# Fitting a nanobody to a COQ10 START domain

This site asks a binder to cover an oily patch while satisfying the charges and backbone groups beside it. The target, a coenzyme Q-binding COQ10 START domain protein from Pseudomonadota, presents a run of proline, phenylalanine and leucines near strands bearing glutamates. Burying the hydrocarbon is favorable, but stripping water from polar groups is costly unless they get new partners.

Target: MDKEIKFSKVLNVSQKKAFEVVSNFEKYKEFIPGCKNSSLIERKHSVEVGCLEFNILGKEYYIESKNILSEDSIEINQIKGPFENFKGTWMVKKENDDSCKIDFHASFRLPFLLNALTPQPLIDKFSNVVIDSFIKRVI

Starting nanobody: EVQLVESGGGLVQAGESLRLSCAASGSTFPPEYMGWYRQPPGKQREGVAAILSDGIIEYAESVKGRFAISKANAKNTVYLQMNSLRPEDTAVYYCKVIISGRSYWGQGTQVTVSS

Computed backbone of the complex, before any changes:
């Protein structure tokens, strides 16, 4: 059973400002709860490889991803980490000069056994904390 | 650097048994998760069995009662005892471990069950 994260909100900030926040993952350690490291491994034009390190309730997590950036979107693909079959997308669309719509969508599985033990509502609860941190950073 | 060494695969006839092993080396921390996956010919990789550090175990429905997972904590080694093998158990078997939040995969070992 695939897990899913889906978020959409219109913000009273410019598309450019909002996109800068979501795309500058090297700054995630400054505002994402539990994020201890966020660094760039490699950048080639619109493709970035980076890593995030988290400590959540005493447990360590390491995620490495390949991100493909455009003017208004980021495609996130996990290279290393706790997820299986992970796909993620940010979309930051201009509404007018002073507002934009932010969408985030991800789907994944957890490792066998752990996926069955982790219900979707628990995923939603944790992801809402992370998403709220992004919104607060944008506004 | 963490390294996984898988062994125990091979060719057997239906009804026979095999025992797979996977030893994790290169870490000062014990695995919090050890598990087995398999990839049958032309199909996607699927979970087979897993064991957590606290002893919780789960099996795929298709192998319950035939396969048994176990571990040797002192050796950071996980085993899969595969009894009453069937041709549909033919696959490349992979071990997966999680150590300090990082996932590691073995190179895979072929299991072929002939009728």
């Amino acid at each position: 059973m695939d897990k899913e994260i889906k978020f959409s909100k219109v913000l009273n900030v410019s598309q450019k400002k909002a996109f800068e926040v979501v795309s500058n993952f090297e700054k995630y350690k400054e505002f994402i709860p539990g994020c201890k490291n966020s660094s760039l491994i490699e950048r080639k034009h619109s493709v970035e490889v980076g890593c995030l390190e988290f400590n959540i309730l005493g447990k360590e997590y390491y995620i490495e991803s390949k991100n493909i950036l455009s003017e208004d979107s980021i495609e996130i693909n996990q290279i290393k980490g706790p997820f299986e079959n992970f796909k993620g997308t940010w979309m930051v669309k201009k509404e007018n000069d002073d507002s934009c719509k932010i969408d985030f969508h991800a789907s994944f599985r957890l490792p066998f056994l752990l996926n069955a033990l982790t219900p979707q509502p628990l995923i939603d609860k944790f992801s809402n904390v992370v998403i709220d941190s992004f919104i607060k950073r944008v506004i | 650097e963490v390294q996984l060494v898988e062994s125990g695969g091979g060719l057997v006839q239906a009804g026979e048994s095999l025992r797979l092993s996977c030893a994790a080396s290169g870490s000062t921390f014990p695995p919090e998760y050890m598990g087995w996956y398999r990839q049958p010919p032309g199909k996607q990789r699927e979970g087979v069995a897993a064991i957590l550090s606290d002893g919780i175990i789960e099996y795929a429905e298709s192998v319950k009662g035939r396969f048994a997972i176990s571990k040797a904590n002192a050796k950071n080694t996980v085993y899969l005892q595969m009894n009453s093998l069937r041709p549909e158990d033919t696959a490349v078997y992979y071990c997966k471990v999680i150590i300090s939040g990082r996932s590691y995969w073995g190179q895979g070992t072929q299991v072929t069950v002939s009728s």

Numbering is sequential along each chain and follows no antibody scheme. Initially, the binder's Tyr33, Tyr37 and CDR2 cover the target's Pro111 to Leu114. Binder Tyr37 and Lys96 engage target Glu84, and CDR3 also reaches target Glu60, Tyr62 and Gly81.

All structures and outcomes here are computed rather than measured. Each mutant edits the running best binder, beginning with the starting nanobody.

## Ile57Val and Glu58Leu

The binder bearing Ile57Val and Glu58Leu is predicted to stick far worse than the running best. In CDR2, Ile57 only grazes target Leu113, while Glu58 lies against target Phe112 and Leu113. Leucine looks suited to those neighbors, but the mutant has no reliable pose, so contacts cannot explain the loss.

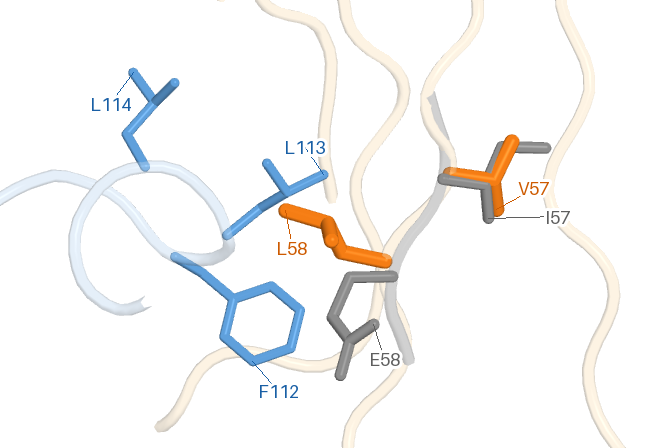
Glu58Leu and Ile57Val are overlaid on the earlier pose, with old side chains gray, new ones orange, and target Phe112, Leu113 and Leu114 blue. Throughout, dashed lines are the polar contacts of just the one model drawn; the description keeps to bonds found in a majority of the models.

## Ile56Gly and Gly101Ala

For Ile56Gly with Gly101Ala, the prediction is a large loss of affinity. Binder Ile56 rests on target Leu113, and binder Gly101 makes a backbone hydrogen bond with target Glu60. The mutant cannot be placed with confidence. Lost hydrophobic cover or a less pliable CDR3 could be responsible.

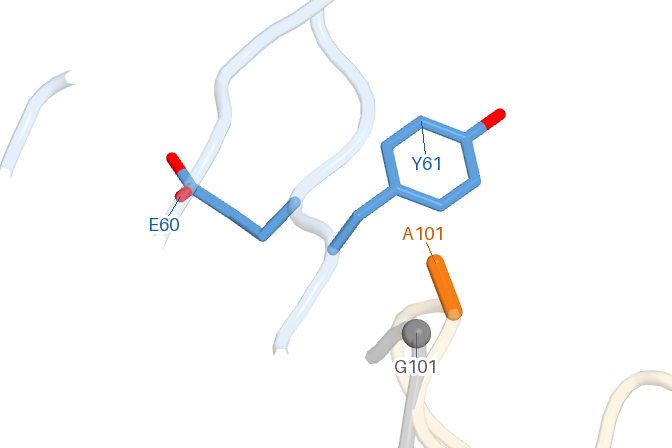
Gly101Ala is shown beside target Glu60 and Tyr61.

## Ser100Lys and Ser103Gln

With Ser100Lys and Ser103Gln engineered into CDR3, the target is expected to find the binder a tighter partner. Position 103 trades a hydrogen bond to the backbone of target Gly81 for packing against target Pro82. Lys100 only brushes target Glu60, though their opposite charges may help.

Together these apparently outweigh losing binder Ile98's contact with target Pro111 and binder Gly101's bond to Glu60. Both edits carry forward.

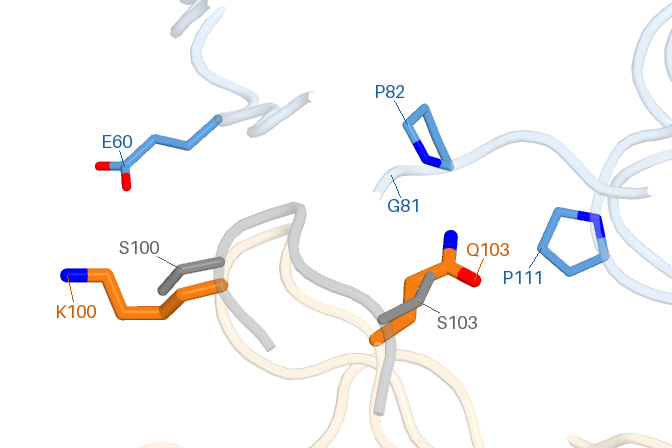
Ser103Gln and Ser100Lys appear with target Glu60, Gly81, Pro82 and Pro111.

## Tyr33Glu, Ile51Met and Leu52Arg

The binder with Tyr33Glu, Ile51Met and Leu52Arg is predicted to fall far short of the running best. Tyr33, in CDR1, covers target Pro111, Phe112 and Leu114 and hydrogen bonds to the Phe112 backbone. Leu52 meets target Leu113 and Leu114, while Ile51 hardly participates. No convincing pose emerges, plausibly because two charges now face an oily surface.

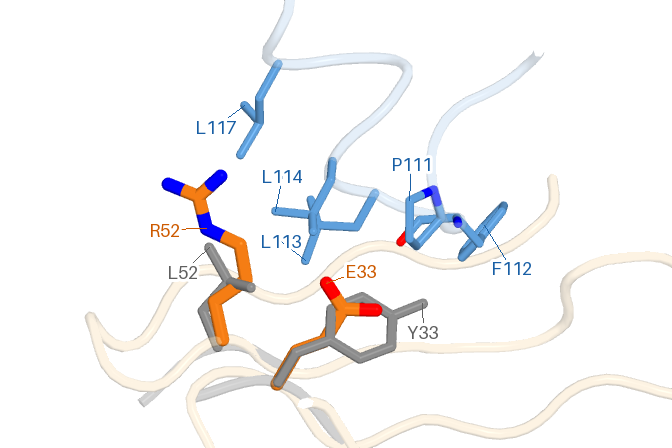
Tyr33Glu and Leu52Arg are overlaid on the earlier pose near target Pro111 to Leu114 and Leu117.

## Ala50Tyr and Gln103Trp

The Ala50Tyr and Gln103Trp mutant is predicted to bind much less strongly. Ala50 tucks against target Phe112 and Leu113, and Gln103 against target Pro82. Large rings may overcrowd either spot, though there is no dependable pose to check.

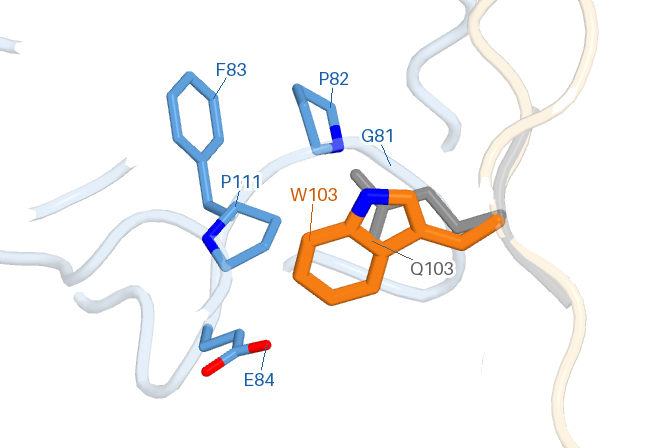
Gln103Trp is overlaid on the earlier pose near target Gly81 to Glu84 and Pro111.

## Tyr33Phe, Arg102Lys and Gln103Asp

As modelled, the binder bearing Tyr33Phe, Arg102Lys and Gln103Asp sticks far worse than the running best. Phe33 lacks a hydroxyl to offer the backbone of target Phe112, Lys102 removes the flat guanidinium from a residue lying on target Tyr62, and Asp103 puts a shorter, acidic side chain by target Pro82. The mutant's placement is uncertain, and any of these could contribute.

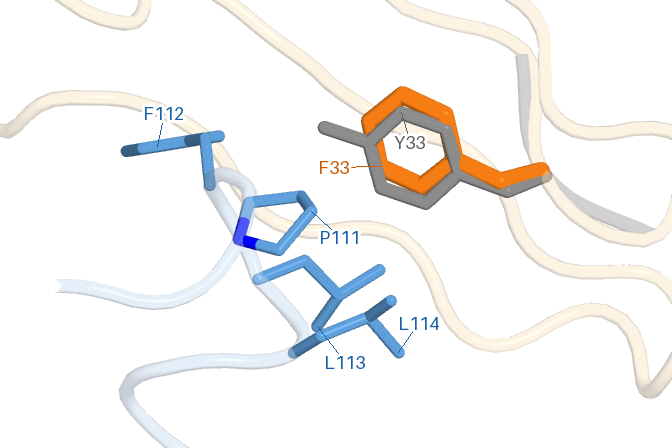
Tyr33Phe is overlaid on the earlier pose beside target Pro111 to Leu114.

## Lys96Tyr and Arg102Ser

For Lys96Tyr with Arg102Ser, the computed outcome is a steep drop in affinity. In the running best, Lys96 forms a salt bridge with target Glu84 and touches target Pro111, while Arg102 leans on target Tyr62. The mutant finds no clear pose, perhaps because CDR3 loses two positive charges near an acidic surface.

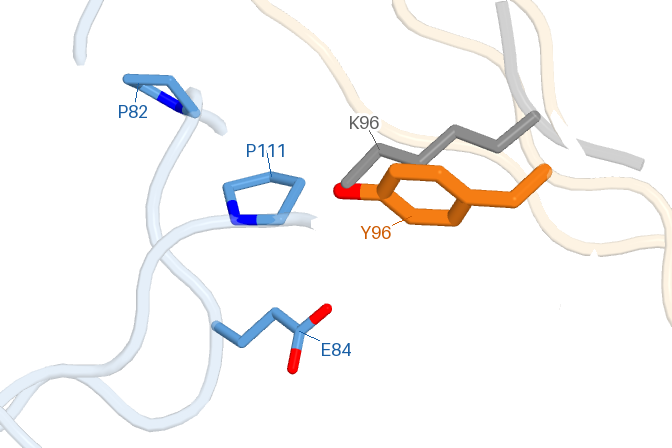
Lys96Tyr is shown with target Pro82, Glu84 and Pro111.

## Leu52Gln and Gly101Ser

If Leu52Gln and Gly101Ser go in, the target is expected to find the binder a much looser partner. Leu52 covers target Leu113 and Leu114, and Gly101 skims target Glu60 to Tyr62. A polar amide probably suits those leucines poorly, and serine may restrict CDR3, but no trustworthy pose supports either idea.

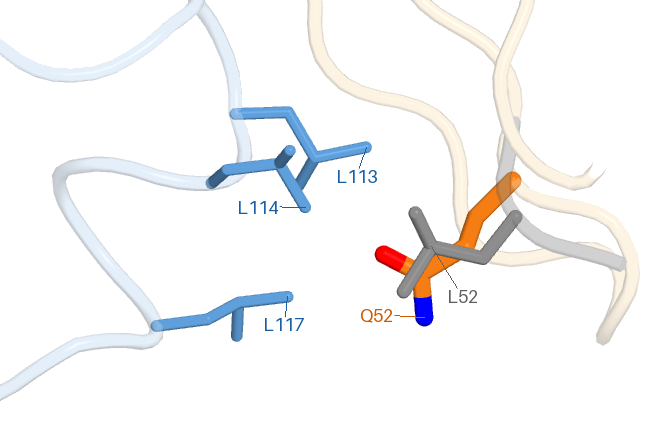
Leu52Gln appears beside target Leu113, Leu114 and Leu117.

## Ile57Gly and Gly101Arg

The binder with Ile57Gly and Gly101Arg badly underperforms the running best in the prediction. Both original residues touch the target only lightly. The mutant docks differently, with Gly57 making no consistent contact and Arg101 bonding backbone to backbone with target Glu71. That bond belongs to another arrangement, so it is no simple addition to the old interface.

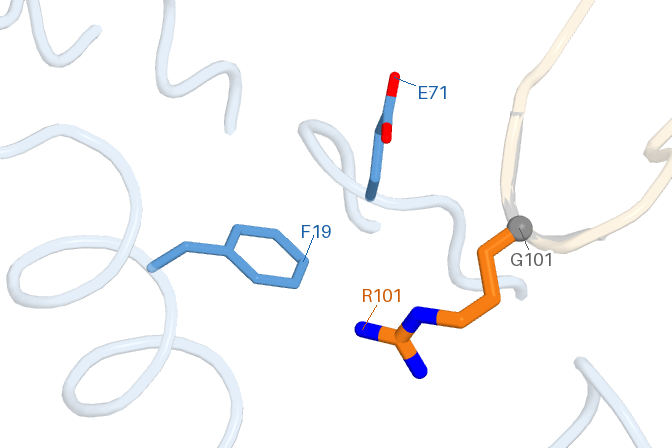
Gly101Arg is shown near target Phe19 and Glu71, with the old binder overlaid on the new pose.

## Ile56Phe, Ile57Phe and Lys96Arg

The Ile56Phe, Ile57Phe and Lys96Arg mutant is predicted to bind more strongly. Arg96 keeps lysine's contacts with target Glu84 and Pro111 and adds a hydrogen bond to the backbone of target Pro82, as a guanidinium can serve several acceptors at once. Phe56 extends the packing from target Leu113 to Leu117, while Phe57 stays peripheral.

Elsewhere, binder Glu32 gains a salt bridge with target Lys59, binder Lys100 and Arg102 gain backbone bonds with target Glu60, and binder Glu58 comes off Leu113. The credit cannot be divided, and all three edits carry forward.

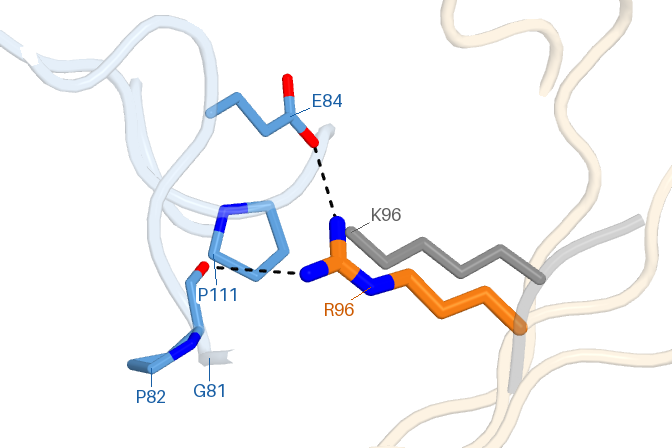
Lys96Arg appears with target Gly81, Pro82, Glu84 and Pro111.

## Phe56Leu

The binder bearing Phe56Leu is predicted to stick better than the running best. Leu56 keeps target Leu117 but gives up target Leu113, which binder Glu58 covers again. In CDR3, a backbone bond from Gly101 to target Tyr62 replaces those from Lys100 and Arg102 to target Glu60, and Gln103 also reaches target Gly81.

The smaller side chain may let the whole interface settle more comfortably. Leu56 carries forward.

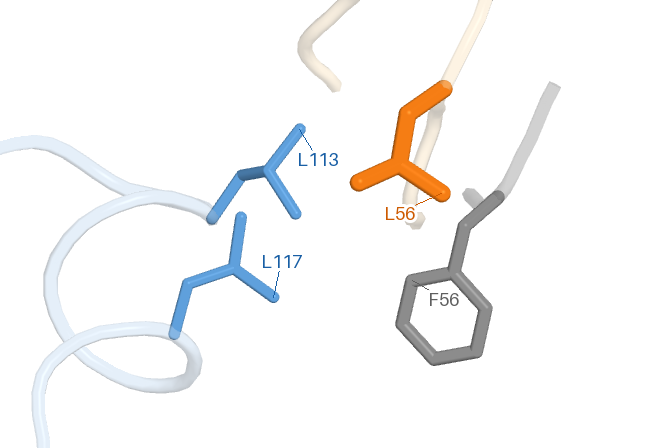
Phe56Leu is shown beside target Leu113 and Leu117.

## Tyr33Arg

For Tyr33Arg, the prediction is a large loss of affinity. Tyrosine supplies both a ring against target Pro111, Phe112 and Leu114 and a bond to the target backbone. Arginine can donate hydrogen bonds too, but its flexible, charged side chain probably fits this patch poorly, and no reliable pose remains.

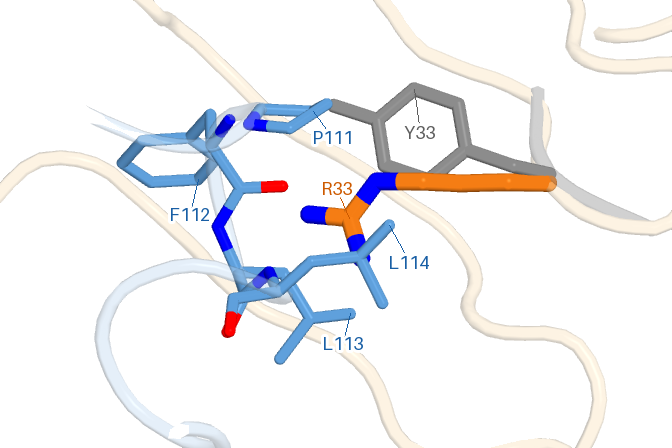
Tyr33Arg is overlaid on the earlier pose beside target Pro111 to Leu114.

## Arg96Asn and Arg102Gln

With Arg96Asn and Arg102Gln built in, the binder is expected to be a far looser partner. Short, neutral Asn96 loses the salt bridge to target Glu84 and the bond to target Pro82. Gln102 retains target Tyr62 and adds target Lys80, while binder Gln103 gains hydrogen bonds to the target backbone at Gly81 and Pro82. These neutral contacts apparently cannot replace what the arginines provide.

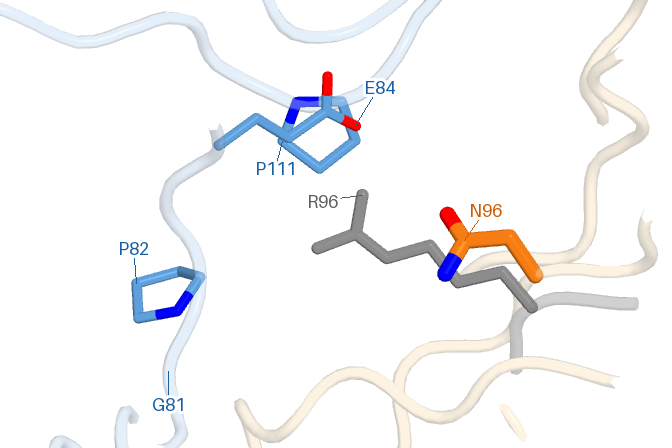
Arg96Asn appears with target Gly81, Pro82, Glu84 and Pro111.

## Arg96Trp, Arg102Met and Gln103Lys

The binder with Arg96Trp, Arg102Met and Gln103Lys trails the running best by a wide computed margin. The original residues engage target Glu84, Tyr62 and Pro82, respectively, and the mutant has no credible placement. Tryptophan cannot form the salt bridge, and a new positive charge at 103 seems unable to compensate.

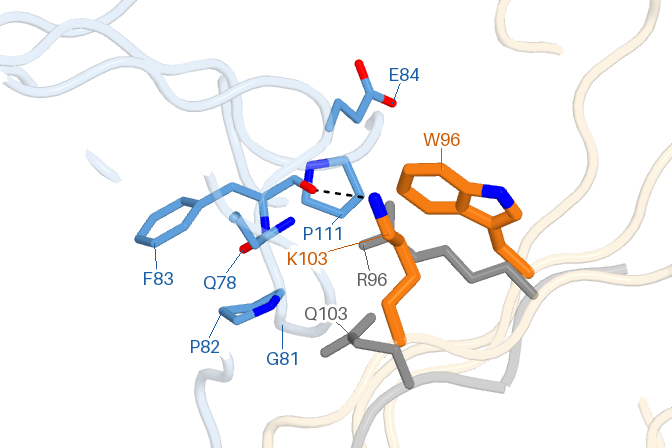
Arg96Trp and Gln103Lys are shown with target Gln78, Gly81 to Glu84 and Pro111.

## Tyr33Phe

The Tyr33Phe mutant is predicted to bind far less strongly. The ring that covers target Pro111, Phe112 and Leu114 is retained, yet removing the hydroxyl alone leaves the pose unresolved. This suggests that the hydrogen bond to the Phe112 backbone anchors the binder. It could also account for the earlier triple mutant containing this edit.

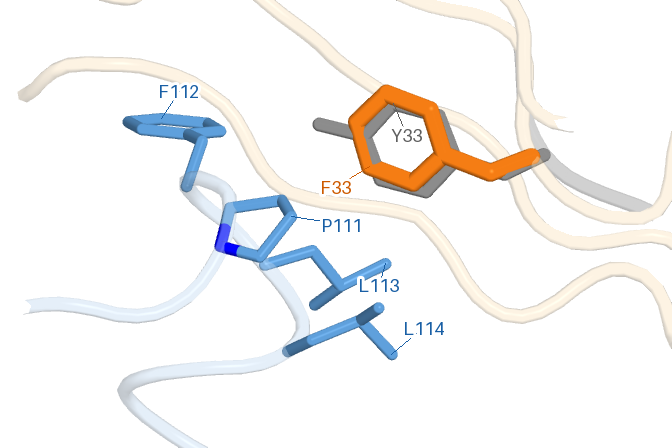
Tyr33Phe appears beside target Pro111 to Leu114.

## Glu58Gly, Tyr59Ile and Gly101His

As modelled, the binder bearing Glu58Gly, Tyr59Ile and Gly101His sticks far worse than the running best. Gly58 surrenders most of the packing on target Phe112 and Leu113, and position 59 remains marginal. His101 touches and hydrogen bonds to target Glu60, replacing the backbone bond to target Tyr62.

Binder Ala50 gains target Phe112, but binder Leu56 leaves target Leu117 and binder Lys100 loses a salt bridge to Glu60. The losses seem to dominate.

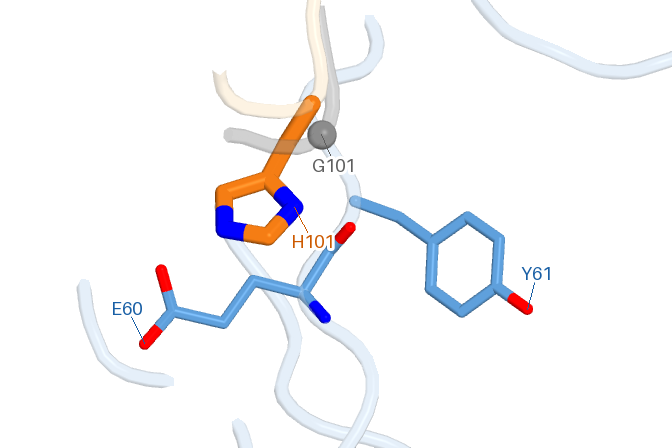
Gly101His is shown beside target Glu60 and Tyr61.

## What this target wants

The best design overall is the Phe56Leu mutant, predicted to bind far better than the starting nanobody. Relative to that start, it carries Ile56Leu, Ile57Phe, Lys96Arg, Ser100Lys and Ser103Gln.

Final nanobody: EVQLVESGGGLVQAGESLRLSCAASGSTFPPEYMGWYRQPPGKQREGVAAILSDGLFEYAESVKGRFAISKANAKNTVYLQMNSLRPEDTAVYYCRVIIKGRQYWGQGTQVTVSS

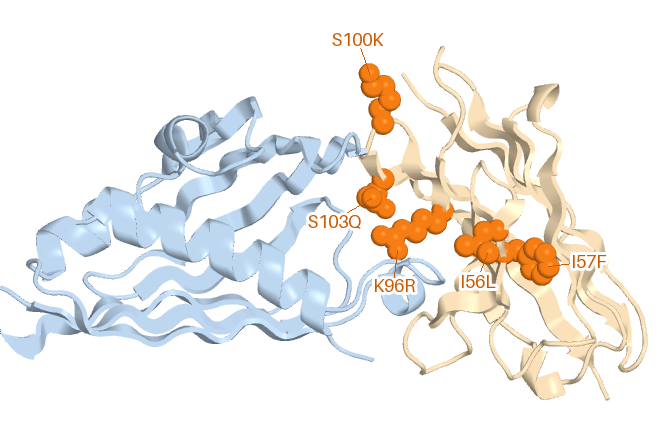
The final complex shows the target in pale blue and the binder in pale orange, with side chains that differ from the start as orange spheres.

On the target's oily patch, the predictions favor packing combined with backbone hydrogen bonds. Binder Tyr33 is the clearest case, since neither phenylalanine nor arginine substitutes for it. Framework Tyr37 bonds to target Phe112 and Glu84, although no edit tests it. In CDR2, the favored set is a small Ala50, a hydrophobic Leu52, leucine over phenylalanine at 56, and Glu58 left in place.

On the acidic side, the predictions favor a positive CDR3: Arg96 pairs with target Glu84, Lys100 pairs with target Glu60, and Arg102 lies on target Tyr62. Binder Gly101 supplies a backbone bond, and binder Gln103 fits against target Gly81 and Pro82.

They argue against polar residues at binder position 52, a bulky ring at 50, glycine at 56 to 58, a neutral residue at 96 and side chains at 101. Those warnings come from combined edits, so they are less certain than the case for keeping Tyr33.